Mutations in a nanobody modelled against an archaeal Toprim domain protein

A glutamate, set on a helix among leucines and a tyrosine, was the most distinctive residue of the site studied on this Toprim domain-containing protein from unclassified Candidatus Bathyarchaeota. All structures were computed models of the nanobody with its target, and all binding outcomes were predictions drawn from them, not measurements.

Target sequence: MPSIYLNRLSKEERRKLEIYRDLESLAYEMNLTLDAVIVEGSHDKATLKSLGFKIPILQVSCGRTFNQIVDDMVEKFKKVAILTDFDEEGERISRKLTELMERGGVKVDSFYRNSFKKLMKEAGLTTLESIYTLKQELFSRT

Starting nanobody: DVQLQASGGGSVQAGGSLRLSCVASQNIFGRSFVGWYRQVPGSQRERVALIVGRVTAYAGSVEGRFTISRDNAKNSIYLQMNNLKPEDSAVYYCRATLRDIYWGQGTQVTVSS

This is the structural model for those sequences.
Amino acid sequence: MPSIYLNRLSKEERRKLEIYRDLESLAYEMNLTLDAVIVEGSHDKATLKSLGFKIPILQVSCGRTFNQIVDDMVEKFKKVAILTDFDEEGERISRKLTELMERGGVKVDSFYRNSFKKLMKEAGLTTLESIYTLKQELFSRT
Amino acid sequence: DVQLQASGGGSVQAGGSLRLSCVASQNIFGRSFVGWYRQVPGSQRERVALIVGRVTAYAGSVEGRFTISRDNAKNSIYLQMNNLKPEDSAVYYCRATLRDIYWGQGTQVTVSS
């Protein structure tokens, strides 16, 4: 006799779902404590919106220097986080923007980037866009 | 309504230990951004130790000396504070973020030389 099968997540899917929920919690905390978040591109901005970010999400614009981006932000924001990708290029961008922001009097709160990095490493992810892909894999089957 | 109750503060000599507890009136710590903050009179509250999911983070000044933990069955979080220094003297607050920010009432820690 065939048994009634419950639709259940695998052990690995449950683990990734929990990490996704933890990223949502971190986003919620950041909404309450930061003025803005900086990402690389438009896909990353969409990913953070889907994670529940409600504060301004600013992207590194094509054709603008980091100095130009920072000059615009210095007048608007006091405390930010930088969520570029956690690969070599994203870390380079983060370090450069941090240097420029801090020179301009904007505090860069590295705690949130470090917390994102730790959570994403647990899920085997290095790019923000991959969080959106993970969300689609976990929830789009409904 | 969520209520957070902090306890375990007190006076201790430098090098001593204390364990802070924070109990929630509802089961909120399992899914919340939770942690311990501290405040010295005349300063803003500063982050001491936090948990988000399976990740913990510490202020650099307390790393290796303080340990945050969570017991979801008791609706509690803890801060084990070892090798205490006079600089650790402050009012310690537990905090949880779910839909809103919830603060405990604070517990005083005083470390004498």

Numbering was sequential along each chain, without an antibody scheme. The glutamate, target E29, shared its helix with D22, S25, L26, Y28 and L32, while a second helix supplied F111, K118 and L119. The starting nanobody was the first lead, and every mutant was built on and compared with the current lead.

1. V52T/R95Y replaced a CDR2 valine resting against target D22 and L119 and a CDR3 arginine that formed a salt bridge with target E29. The mutant was a far poorer predicted binder. No reliable binding arrangement emerged. Losing the charge pair or making position 52 more polar could each have contributed.

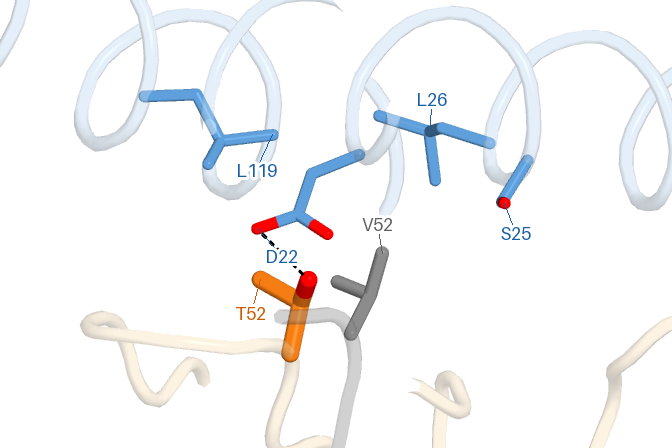
V52T near target D22, S25, L26 and L119, with the old side chain gray, the new one orange and target residues blue. Only one of the repeated predictions is pictured each time, with dashes for its possible hydrogen bonds; a bond that most other predictions lack is treated as absent in the text.

2. V52K/G53E put charges in place of the same valine and the adjacent glycine, which grazed target D22. Predicted affinity was much lower. The nanobody could not be placed with confidence. The lysine may have been too long for the valine's partly nonpolar site, and the glutamate may have been repelled by D22.

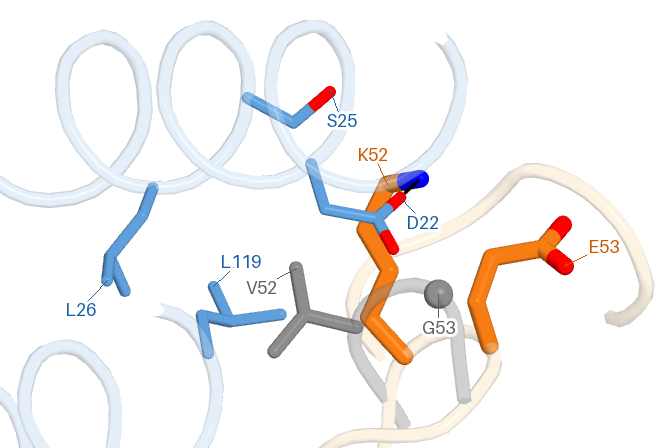
V52K/G53E with target D22, S25, L26 and L119.

3. F33V shrank a CDR1 side chain that lay against target L26 and E29. The modelled interface improved greatly, and this mutant became the current lead. The valine kept both contacts and added target S25, while nanobody framework residue R47 gained a salt bridge with E29. Removing the ring probably let the nanobody settle closer around the glutamate.

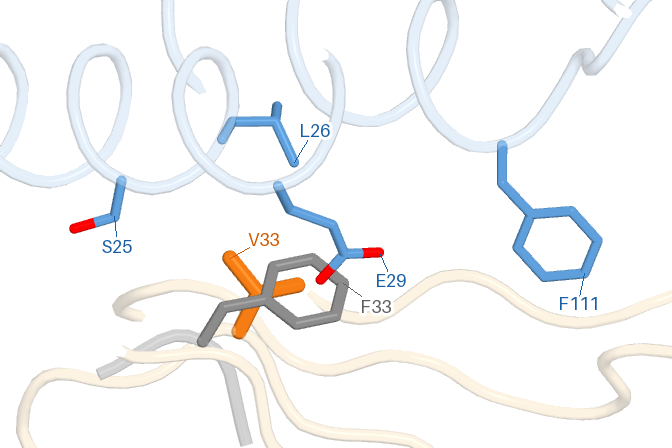
F33V with target S25, L26, E29 and F111.

4. V33Y/I101Q changed the valine touching target S25, L26 and E29, along with a CDR3 isoleucine beside target L32. The pair was predicted to be strongly deleterious. The model gave no dependable complex. Renewed aromatic bulk at 33 was a plausible cause, although the glutamine also removed a hydrophobic partner for L32.

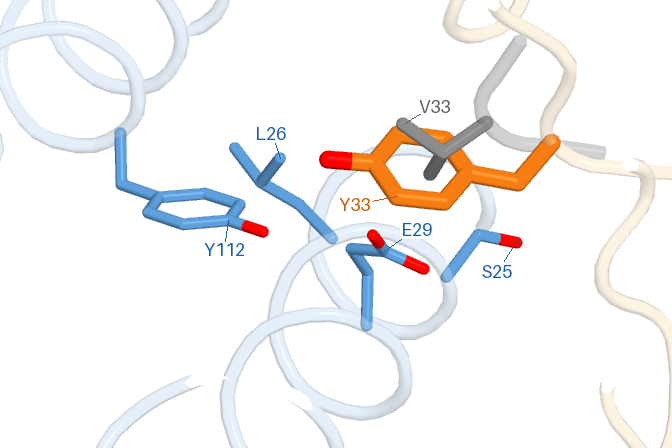
V33Y with target S25, L26, E29 and Y112.

5. A57P altered a CDR2 alanine in contact with target F111. This mutant was predicted to bind much worse. The proline still met F111, but nanobody R47 lost its salt bridge with target E29 and its hydrogen bond to Y112, and nanobody V33 left target L26. Proline restricts the backbone and lacks an amide hydrogen, so it may have distorted CDR2 and its surroundings.

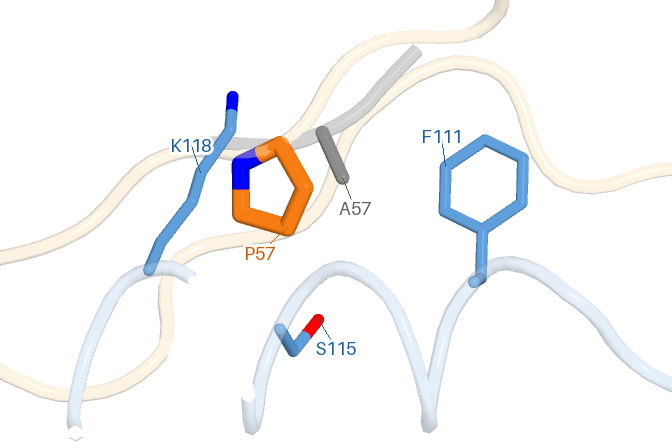
A57P with target F111, S115 and K118.

6. G53K/R95V replaced the glycine at the edge of target D22 and the arginine paired with target E29. Predicted affinity fell sharply. No trustworthy placement was found, as in mutant 1, which also lacked R95. This suggested a need for the salt bridge, though neither mutant isolated it.

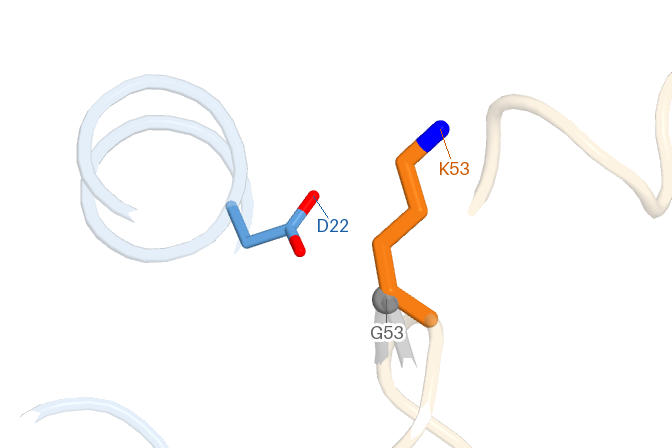
G53K with target D22.

7. G30R/D100G changed a CDR1 glycine with no persistent target contact and a CDR3 aspartate that brushed target Y28 and L32. The result was a better predicted binder and became the current lead. R30 made no lasting contact either, but G100 formed a backbone hydrogen bond to Y28 as nanobody R99 gave one up. Nanobody R31 gained a salt bridge with target E18, and nanobody V55 reached target S115. Glycine's flexibility may have helped, as may a more positive charge facing an acidic helix, but the two mutations were not separated.

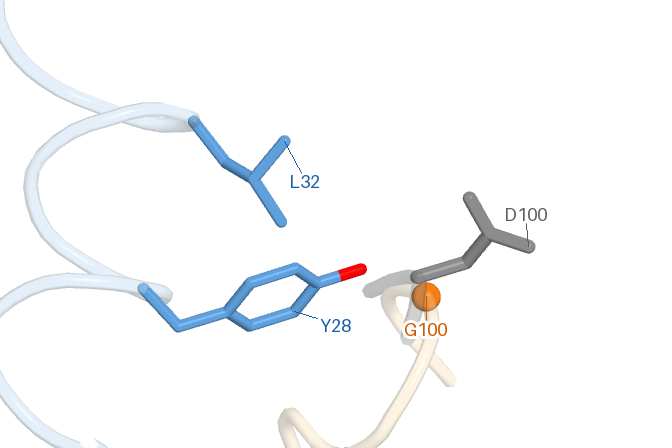
D100G with target Y28 and L32.

8. T56Q/L98F replaced a threonine whose backbone hydrogen-bonded to target K118 and a leucine that skimmed target Y28. The pair was predicted to be neutral, and the lead was unchanged. Q56 kept the bond, as would be expected of a main-chain interaction, and F98 had no consistent contact. Neither side chain appeared to contribute much.

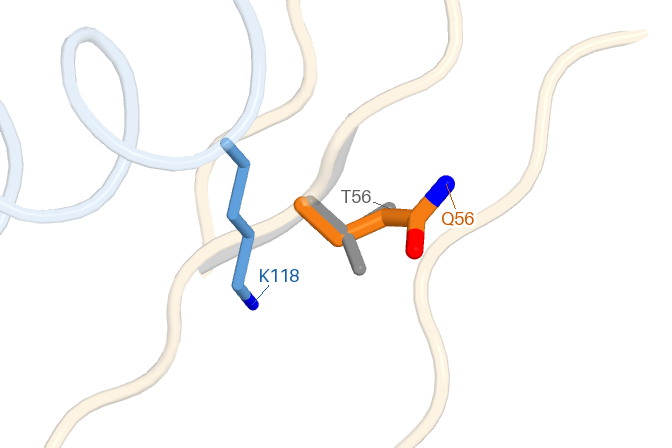
T56Q with target K118.

9. G53N/T97A changed the glycine near target D22 and a CDR3 threonine that sat against target Y28 and E29 and hydrogen-bonded to the latter. The modelled interface deteriorated severely. The nanobody shifted, leaving N53 only faintly touching target K118, L119 and E122, and A97 only faintly touching S25 and E29. Nanobody R47 lost target E29, F111 and Y112. The missing hydroxyl or the added side chain at 53 could have unseated it.

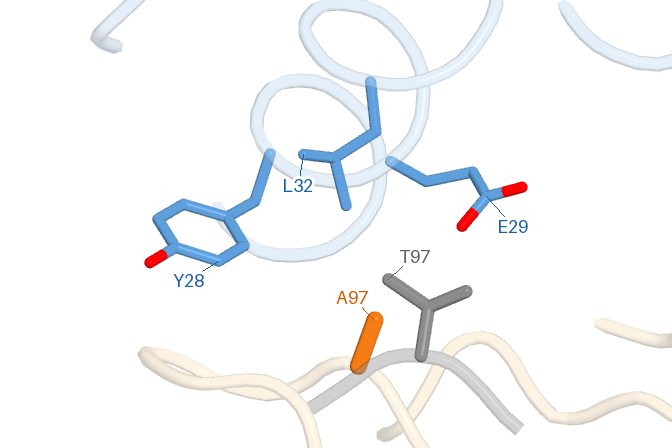
T97A with target Y28, E29 and L32.

10. L50Y/V55M enlarged two CDR2 residues, a leucine against target F111 and a valine against target S115, K118 and L119. Predicted binding was much weaker. Y50 retained F111, and M55 retained all but S115. However, nanobody R31 lost its backbone hydrogen bond to target S25, V33 lost target L26, and the bridge from R47 to target E29 broke. Extra bulk against one helix may have lifted the nanobody from the other.

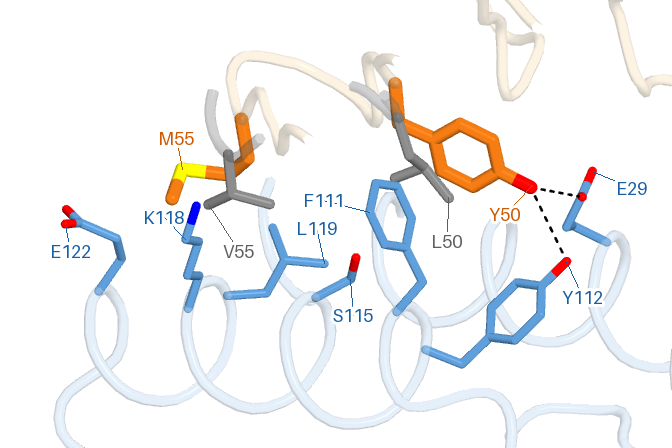
L50Y/V55M with target E29, F111, Y112, S115, K118, L119 and E122.

11. Y58G/T97R replaced a tyrosine at the fringe of target F111 and the threonine bonded to target E29. This was a much poorer predicted binder. R97 did form a salt bridge with E29 and a hydrogen bond to the target S25 backbone, but nanobody R31 lost its bonds to target E18 and S25, and V33 also left S25. The long arginine may have displaced CDR1, or the glycine may have loosened CDR2.

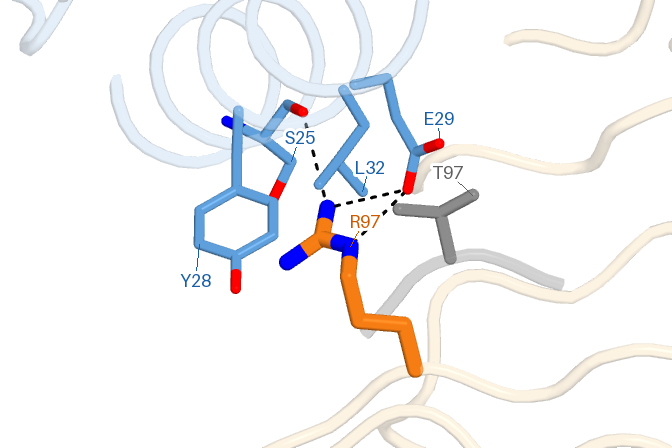
T97R with target S25, Y28, E29 and L32.

12. V52L/G100Y enlarged the valine, which now lay against target D22 and L26, and the glycine bonded to target Y28. Together they were predicted to be highly deleterious. L52 kept the valine's contacts, whereas Y100 lost the hydrogen bond and only glanced off target L32. Salt bridges from nanobody R31 to target E18 and from R47 to target E29 disappeared. Either larger residue may have prevented a close fit.

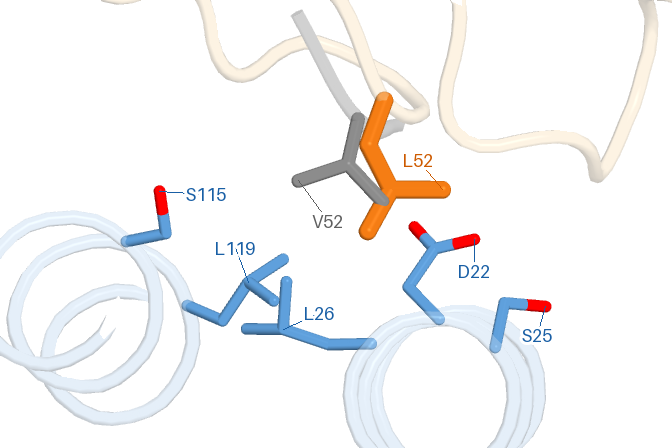
V52L with target D22, S25, L26, S115 and L119.

13. V52W/R99S changed the same valine and an arginine in marginal contact with target Y28. The mutant was predicted to bind far worse. W52 extended its reach to target F111 and S115, and S99 made a backbone hydrogen bond to Y28. Yet nanobody V33 lost target L26, and R47 lost its bonds to target E29 and Y112. The indole possibly acted as a wedge, though the lost positive charge could also have mattered.

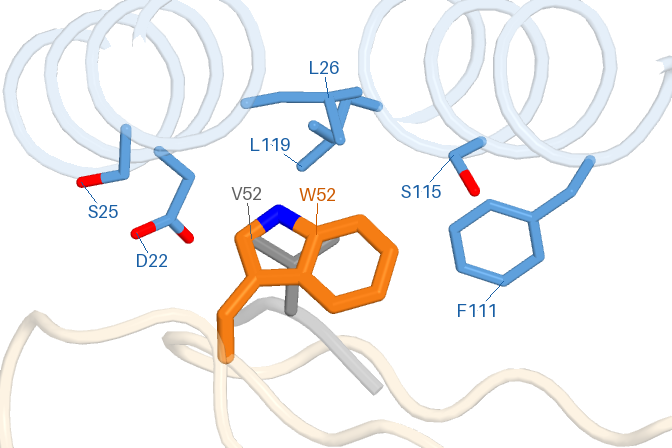
V52W with target D22, S25, L26, F111, S115 and L119.

14. V33L added one carbon to the side chain contacting target S25, L26 and E29. Predicted affinity was far lower. The leucine touched the same residues, and nanobody Y37 gained a hydrogen bond to E29, but nanobody R31, V55 and T97 lost interactions with target S25, S115 and E29, respectively. Taken with the phenylalanine and tyrosine variants, this implied little room for anything larger than valine.

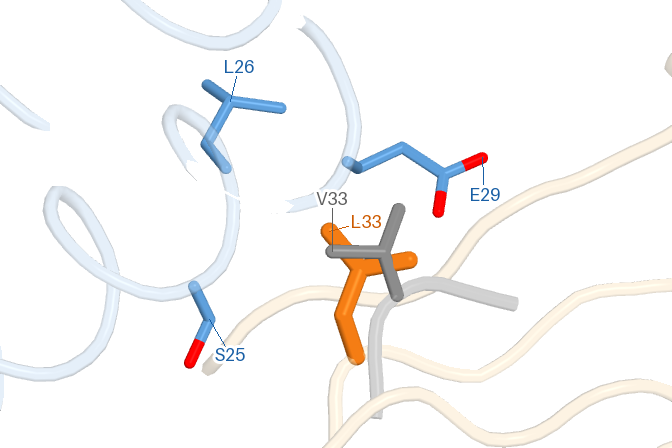
V33L with target S25, L26 and E29.

15. V52Y/G53E replaced the valine against target D22 and L26 and the glycine just within reach of D22. The modelled interface became much worse. Y52 hydrogen-bonded to D22, but E53 brought a like charge close to that aspartate. The nanobody moved, and its V33 traded target S25 and L26 for F111. Bulk and repulsion were both plausible causes.

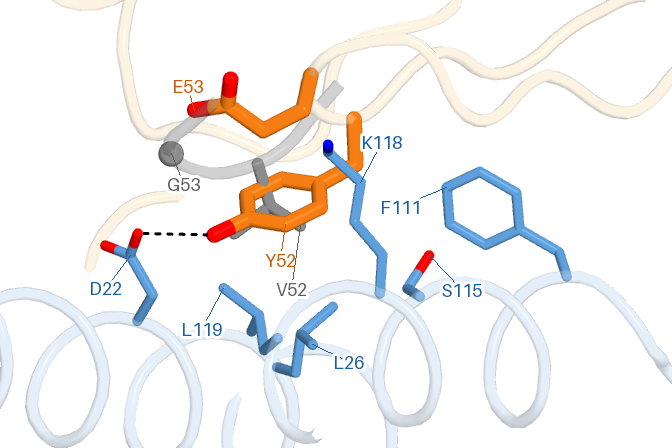
V52Y/G53E with target D22, L26, F111, S115, K118 and L119.

16. S32A/A57V changed a CDR1 serine with no regular target contact and the alanine beside target F111. The pair was predicted to be beneficial and became the current lead. A32 stayed clear of the target, while V57 touched F111, N114 and S115, taking over the last from nanobody V55. Valine probably filled this space without proline's backbone constraint, although an indirect effect of S32A could not be excluded.

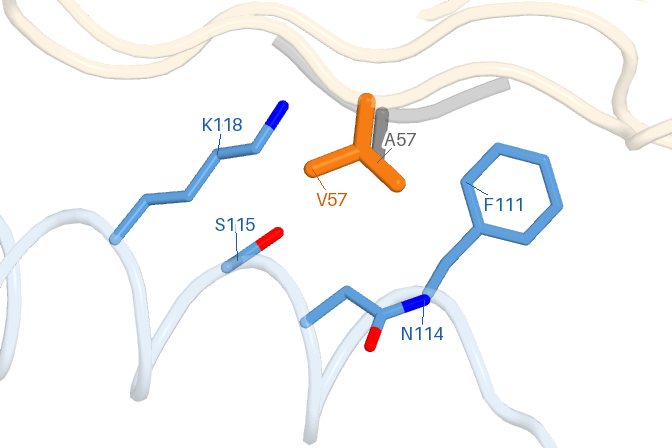
A57V with target F111, N114, S115 and K118.

Mutant 16 was the best design overall. It carried G30R/S32A/F33V/A57V/D100G, had a confidently modelled interface and was predicted to bind far better than the starting nanobody.

Final nanobody: DVQLQASGGGSVQAGGSLRLSCVASQNIFRRAVVGWYRQVPGSQRERVALIVGRVTVYAGSVEGRFTISRDNAKNSIYLQMNNLKPEDSAVYYCRATLRGIYWGQGTQVTVSS

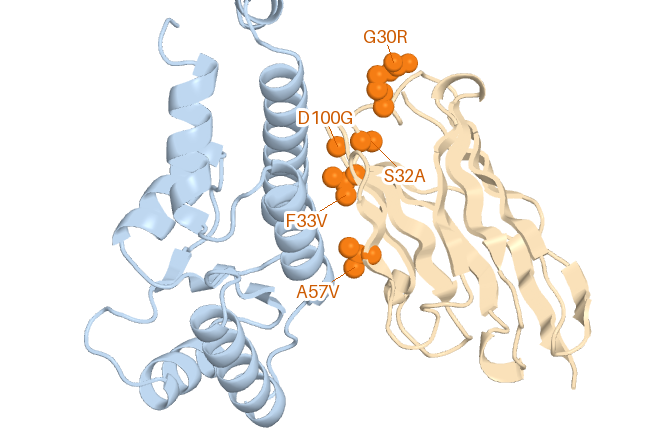
The final complex, with the target pale blue, the nanobody pale orange and side chains differing from the start as orange spheres.

The predictions favored a nanobody that surrounded target E29 with arginines at 47 and 95, a hydrogen-bonding threonine at 97 and a compact valine at 33, the only position improved by a lone mutation. Nanobody R31 paired with target E18 and D22. Modest aliphatic side chains suited the rest of the site, with nanobody L50 and V57 on target F111, V52 on D22 and L26, V55 on K118 and L119, and I101 on L32. Glycine at 100 offered its backbone to target Y28, while positions 56 and 98 tolerated change.

The predictions disfavored larger residues at 33 and proline at 57. On the weaker evidence of paired mutations, they also argued against replacing nanobody V52, G53, R95, T97 or G100, or enlarging L50 and V55. New contacts from bigger side chains repeatedly came with losses elsewhere, so the models favored a close fit across both helices over added bulk.